Interviewer: How does a nanobody grip a helical surface where leucines and alanines lie among charged and polar side chains? That is the problem posed by this site on a bacterial DUF465 domain-containing protein.

The target sequence is: MSIRYLAQELYQAERKVEHLEKELAALGTQPAAARVQLEADLLLAKKARQHYKALLDAKKSPPPWRTGFHS

The starting nanobody, numbered sequentially along its chain rather than by an antibody scheme, is: QVQLQESGGGLVQAGGSLRLSCAASGRSISNFSVGWYRQAPGKERELVATISDVGFTYYADSVRGRFTIARDNAKNTVYLQMNSLNPEDTAVYYCNARNIGYGGGGYGNYWGQGTQVTVSS

Structure prediction before any mutation:
């Protein structure tokens, strides 16, 4: 999985989080099916953000034996 | 457009199990979030479980540990396995597929017609 792919997935997850937080703020505090749906979507977007950030961070700091393998 | 068809509902005794299916047609829902909602008589529709396009899941507290949501993108279908059912699970169960437009594809929010689940004591 490339750094470019992971960075793209992280960016998309971050944009989802920002969008969903704005939608929730605009909805207010009224309980509704739409609010529950947005809260669940936000939780899942935050999970994706954390997941791709962790994978990207691991990719940017490879084990020493991998950096000296080739050429 | 996307059409969603729920199936697998029915009458079951308390302690029993059911597996609901939400089959999508029209186009792939592999990049959609898909959720199961339920509505009992006299109550508001509530979220039961949802699964993201990349497989992250969320469960309502009332069903956590008893229900499992899973997706099979090859069949364009999402499942809800319901174990240890009790009479409070009696409701019409609806499938919802949502795409908010990020990551490609068009915006969409689709609902199925619902399937009845009745749990007798």
């Amino acid at each position: 999985m490339s750094i470019r792919y992971l960075a793209q997935e992280l960016y998309q997850a971050e944009r989802k989080v920002e969008h969903l937080e704005k939608e929730l703020a605009a909805l207010g505090t009224q309980p509704a099916a739409a609010r529950v749906q947005l809260e669940a979507d936000l939780l899942l977007a935050k999970k994706a953000r954390q997941h791709y950030k962790a994978l990207l961070d691991a990719k940017k700091s490879p084990p020493p034996w991998r950096t000296g393998f080739h050429s | 457009q996307v059409q969603l068809q729920e199936s697998g509902g029915g009458l079951v005794q308390a302690g029993g199990s059911l597996r609901l299916s939400c089959a999508a047609s029209g186009r792939s829902i592999s990049n959609f979030s898909v959720g199961w909602y339920r509505q009992a008589p006299g109550k508001e529709r509530e979220l039961v479980a949802t699964i993201s396009d990349v497989g992250f899941t969320y469960y309502a507290d009332s069903v956590r540990g008893r229900f499992t949501i899973a997706r099979d993108n090859a069949k364009n279908t999402v499942y809800l396995q319901m174990n240890s059912l009790n009479p409070e699970d009696t409701a019409v169960y609806y499938c919802n597929a949502r795409n908010i437009g990020y990551g490609g594809g068009g915006y969409g929010n689709y609902w199925g017609q619902g399937t009845q689940v009745t749990v007798s004591s």

Designer: It has to cover the greasy patches while giving the polar groups partners. All structures and outcomes here are computed, with nothing measured in a lab. Each design is compared with the baseline, the best one so far.

Interviewer: Start with I to L at position 100 and N to D at position 109, both in CDR3.

Designer: I100 rests on target L20, and N109 grazes target Q37. The pair is computed to be unfavorable, leaving no reliable pose. Altered branching or the added charge could be responsible, so both residues stay as they were.

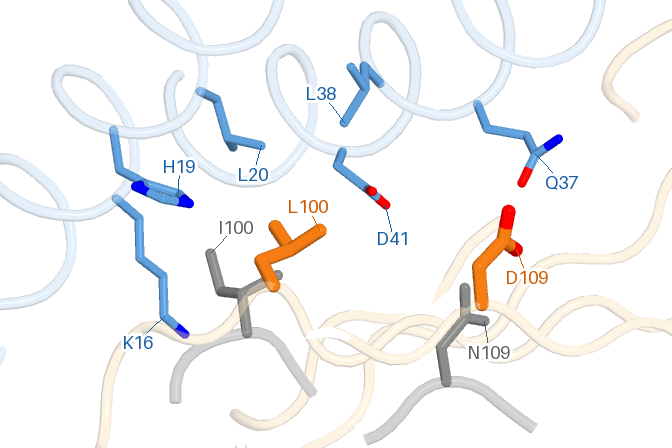
Position 100 as L and 109 as D near target L20, Q37 and D41, with old side chains gray, new ones orange and target residues blue. Each close-up shows one of several predicted models, with close polar atoms joined by dashes; the description keeps to bonds found in a majority of the models.

Interviewer: What about S to T at position 33, in CDR1?

Designer: S33 only brushes target D41. The design scores level with the baseline and is not kept. Threonine lightly touches target D41 and L44, so an extra methyl seems to fit without adding much.

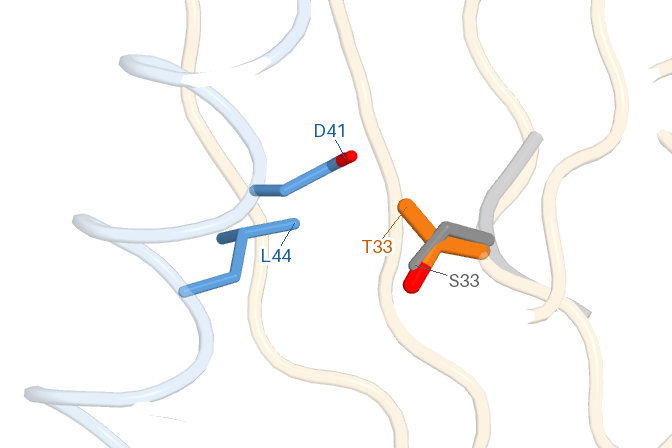
S to T at position 33, beside target D41 and L44.

Interviewer: Take D to V at position 53, in CDR2, with G to V at position 103, in CDR3.

Designer: D53 forms a salt bridge with target K16, while G103 has no steady partner. This design is predicted to bind more weakly, and its placement is uncertain. Losing the charge pair is a plausible cause, though valine could also restrict the loop at 103.

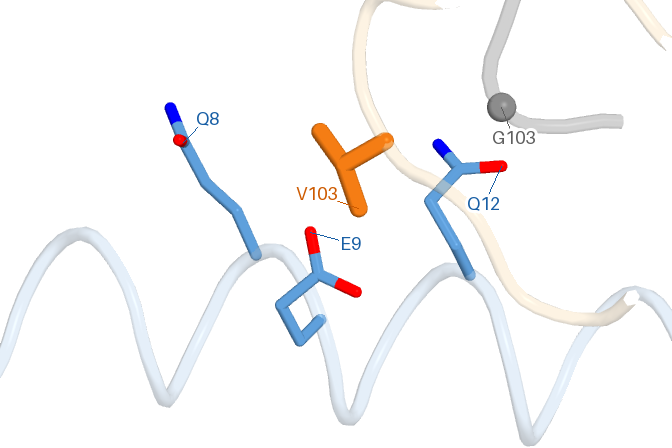
G to V at position 103, near target Q8, E9 and Q12.

Interviewer: And F to Q at position 56, in CDR2?

Designer: F56 lies against target K47, A48 and H51. Glutamine is predicted to destabilize the complex, and no convincing pose remains. A flexible amide probably cannot replace a flat, nonpolar ring on that patch.

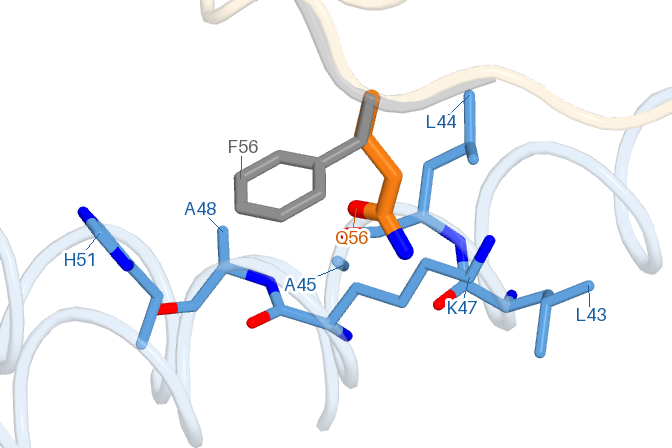
F to Q at position 56, overlaid on the earlier pose beside target K47, A48 and H51.

Interviewer: How about S to F at position 52, in CDR2, plus R to N at position 98, in CDR3?

Designer: S52 sits against target L44. R98 packs against and hydrogen-bonds to target Q37, and forms a salt bridge with target D41. The design scores below the baseline, with no dependable pose. Asparagine lacks arginine's reach and charge, and phenylalanine may crowd the helix.

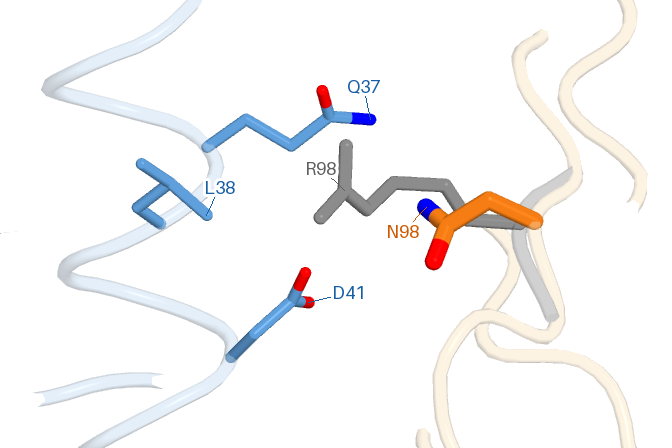
R to N at position 98, overlaid on the earlier pose near target Q37 and D41.

Interviewer: Consider F to D at position 56 and N to S at position 96, in CDR3.

Designer: F56 covers the patch around target A48, and N96 hydrogen-bonds to target Q37. Together the changes are computed to be unfavorable, and the docking becomes uncertain. A carboxylate is probably costly to bury there, and serine may fall short of Q37.

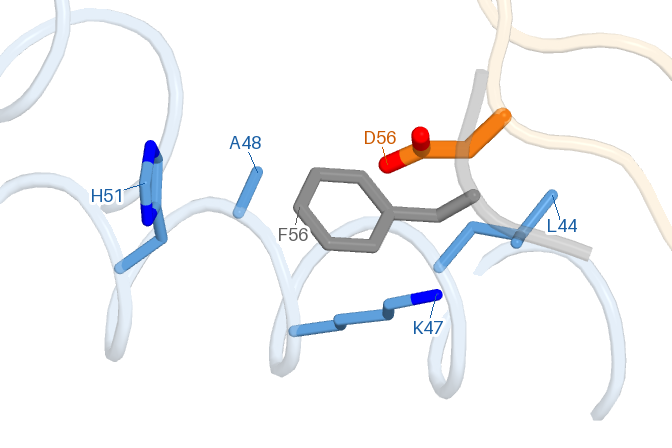
F to D at position 56, facing target L44, K47, A48 and H51.

Interviewer: What does I to Y at position 51, in CDR2, do?

Designer: I51 has only a glancing contact with target L44. The variant is predicted to bind more weakly and has no trustworthy pose. That small contact explains little, but this position usually points into a nanobody's core, where tyrosine may not fit.

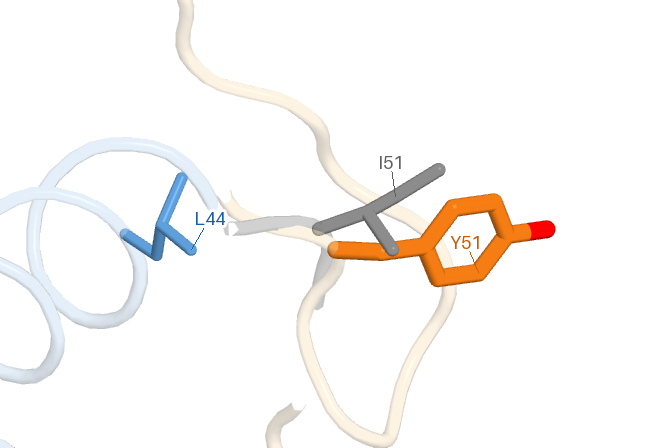
I to Y at position 51, near target L44.

Interviewer: Now N to T at position 31, in CDR1, with G to R at position 103.

Designer: Neither original residue touches the target consistently. The pair is predicted to stabilize the complex and becomes the baseline. T31 still has no partner, but R103 forms a salt bridge with target E9 and leans on target Q12. Binder Y102 also gains a hydrogen bond to the backbone of target R15. The new charge pair is an appealing explanation, though the two changes are not separated.

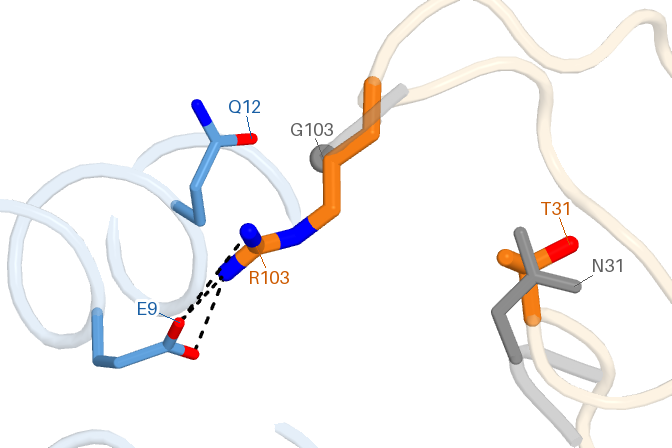
G to R at position 103 and N to T at position 31, with target E9 and Q12.

Interviewer: What follows from F to Y at position 56 with R to N at position 98?

Designer: F56 contacts target K47, A48 and H51, while R98 holds target Q37 and D41. The design scores far below the baseline and cannot be placed with confidence. Burying a hydroxyl or losing the salt bridge could each account for that.

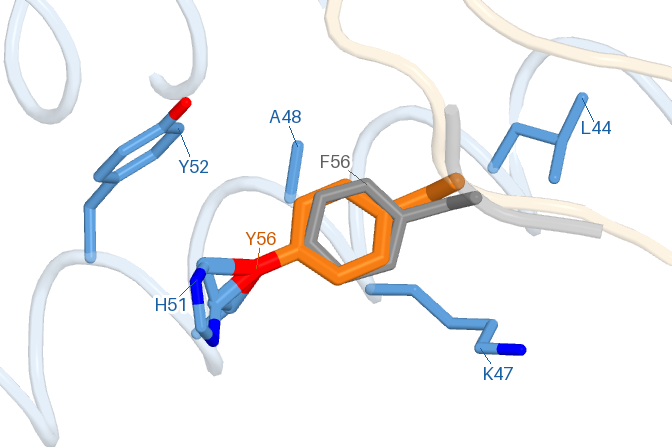
F to Y at position 56, among target L44, K47, A48, H51 and Y52.

Interviewer: Take F to Y at position 32, in CDR1, and S to N at position 52.

Designer: F32 has no regular target contact, and S52 rests on target L44. This design is predicted to bind more tightly, so both changes carry forward. N52 keeps the packing and adds a hydrogen bond to the backbone of L44, which may be the benefit, although Y32, still without a partner, could help indirectly. Meanwhile binder Y102 loses its backbone hydrogen bond, and R103 comes near the like charge of target K16.

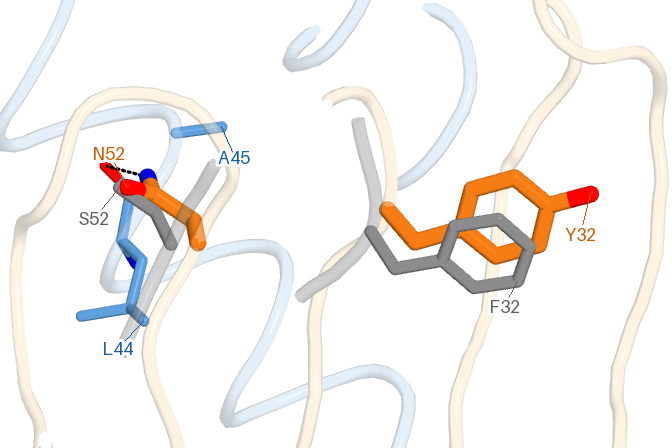
S to N at position 52 and F to Y at position 32, with target L44 and A45.

Interviewer: And S to E at position 33?

Designer: S33 sits at the edge of target D41. Glutamate is computed to be strongly unfavorable, with no credible pose. Since neutral threonine is tolerated, the likely trouble is a longer, negative side chain beside another acid.

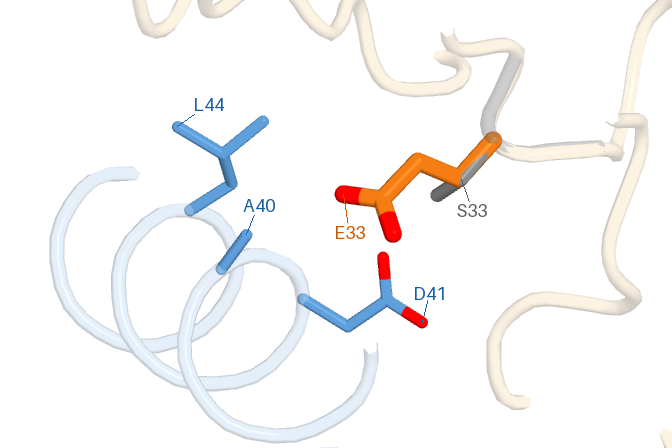
S to E at position 33, overlaid on the earlier pose near target A40, D41 and L44.

Interviewer: How about N to Y at position 52 with N to S at position 96?

Designer: N52 hydrogen-bonds to the backbone of target L44, and N96 to target Q37. The pair is predicted to destabilize the complex greatly, leaving its geometry unresolved. Both bonds are at risk, and a ring may be too bulky at 52.

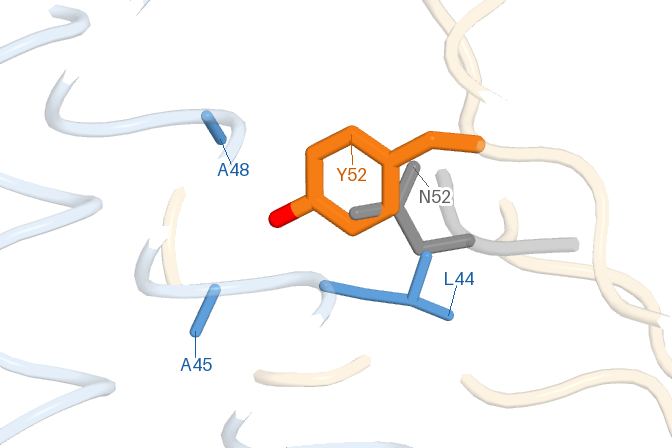
N to Y at position 52, beside target L44, A45 and A48.

Interviewer: Consider N to T at position 52 and R to G at position 103.

Designer: N52 engages target L44, while R103 pairs with target E9, touches Q12 and lies near K16. The design scores far below the baseline, without a settled pose. Glycine gives up the salt bridge, and branched threonine may miss the backbone bond, but their shares are unknown.

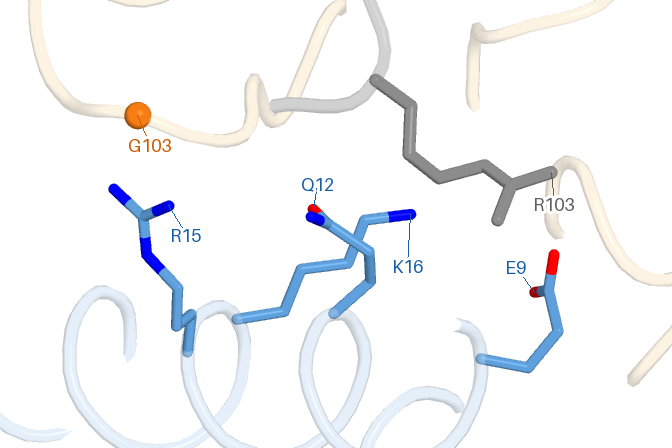
R to G at position 103, overlaid on the earlier pose with target E9, Q12, R15 and K16.

Interviewer: What about V to I at position 54, in CDR2, and R to Q at position 98?

Designer: V54 skims target E9, A48 and Y52, and R98 engages target Q37 and D41. Predicted binding is much weaker, and no clear pose emerges. Glutamine can hydrogen-bond but cannot form a salt bridge, which may matter, as may isoleucine's extra bulk.

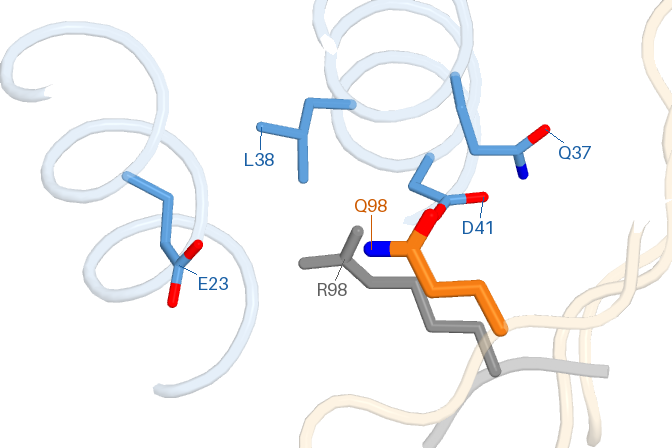
R to Q at position 98, near target Q37, L38 and D41.

Interviewer: What happens with F to Y at position 56 alone?

Designer: F56 still lies across target K47, A48 and H51. The change is computed to be highly unfavorable, and the pose is no longer reliable. One hydroxyl is therefore enough, even with R98 intact. The ring's tip may have no room for it, or no partner to replace its water.

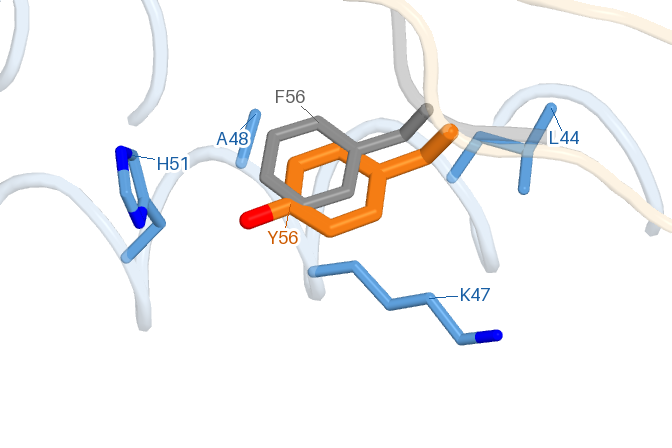
F to Y at position 56, against target L44, K47, A48 and H51.

Interviewer: And N to L at position 99, in CDR3?

Designer: N99 makes no lasting contact with the target. The design is predicted to bind far more tightly and becomes the baseline. L99 has no steady contact either, but CDR2 shifts. Binder V54 now packs against target A48 and Y52, and binder Y58 trades target L43 for A40. Binder T50 loses target L44, and T57 loses its backbone hydrogen bond to target K47. Leucine may steady the nanobody's own loops, though the contacts do not establish why it helps.

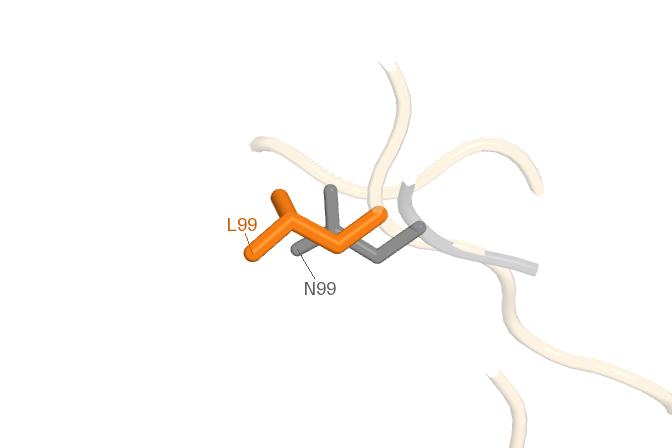
N to L at position 99, with no target residue close enough to draw.

Interviewer: Take Y to N at position 58, in CDR2, with R to Y at position 98.

Designer: Y58 covers target A40 and L44, and R98 meets target Q37 and D41. The combination is predicted to destabilize the complex severely, with no dependable placement. It removes both a broad packing surface and a positive charge, and either loss could suffice.

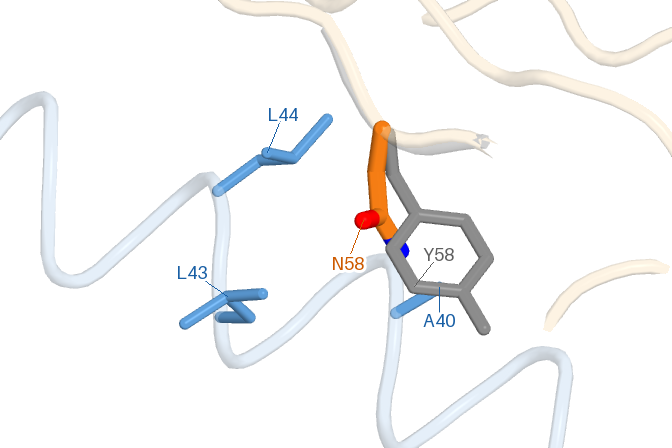
Y to N at position 58, overlaid on the earlier pose by target A40, L43 and L44.

Interviewer: How about F to I at position 56 and Y to D at position 102, in CDR3?

Designer: F56 now spans target L44, K47, A48 and H51. Y102, initially against target R15, K16 and H19, no longer has a steady partner. The design scores far below the baseline, and its pose is doubtful. Isoleucine is greasy but not flat, so shape may matter, although the added acid clouds that reading.

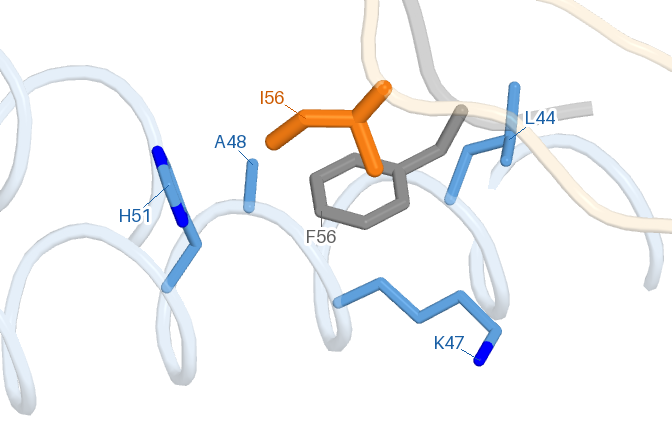
F to I at position 56, facing target L44, K47, A48 and H51.

Interviewer: And Y to Q at position 102?

Designer: Y102 has no consistent hold on the target. The change is computed to be roughly neutral and is not adopted. Q102 just grazes target Q12 and K16, suggesting the ring is dispensable in this pose.

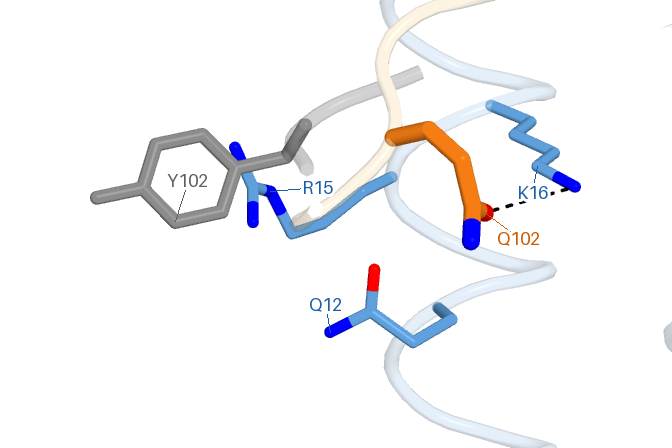
Y to Q at position 102, near target Q12, R15 and K16.

Interviewer: Which design comes out best overall?

Designer: The one carrying T31, Y32, N52, L99 and R103. It has a confidently modelled interface and is predicted to bind far more tightly than the start.

Its sequence is: QVQLQESGGGLVQAGGSLRLSCAASGRSISTYSVGWYRQAPGKERELVATINDVGFTYYADSVRGRFTIARDNAKNTVYLQMNSLNPEDTAVYYCNARLIGYRGGGYGNYWGQGTQVTVSS

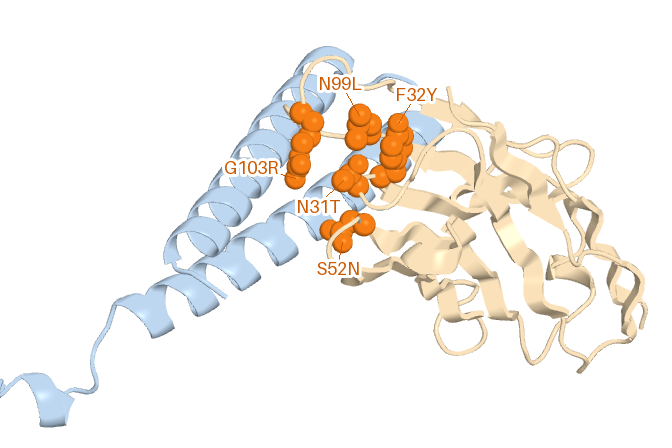
The final complex, with the target pale blue, the binder pale orange and side chains that differ from the start as orange spheres.

Interviewer: So what does this target want from a binder?

Designer: The predictions favor nonpolar cover along one helix, flanked by charge pairs. Binder F56 supplies a plain aromatic ring over target L44, K47, A48 and H51. Beside it, V54 covers target A48 and Y52, Y58 covers target A40 and L44, and the small amide of N52 reaches the L44 backbone. Framework Y37 and L47 rest on target Q37 and V36, respectively, and binder I100 lies against target K16, L20 and D41.

For charge, they favor a long positive side chain at binder 98 for target D41 and an acid at binder 53 for target K16, though neither is changed alone. Leucine at binder 99 helps without a steady target contact. R103 is retained, but its salt bridge is not a firm part of the final interface.

They argue against polar replacements at binder 56, even tyrosine, against glutamate at 33 and tyrosine at 51, and, less certainly, against large rings at 52 or giving up the positive charge at 98.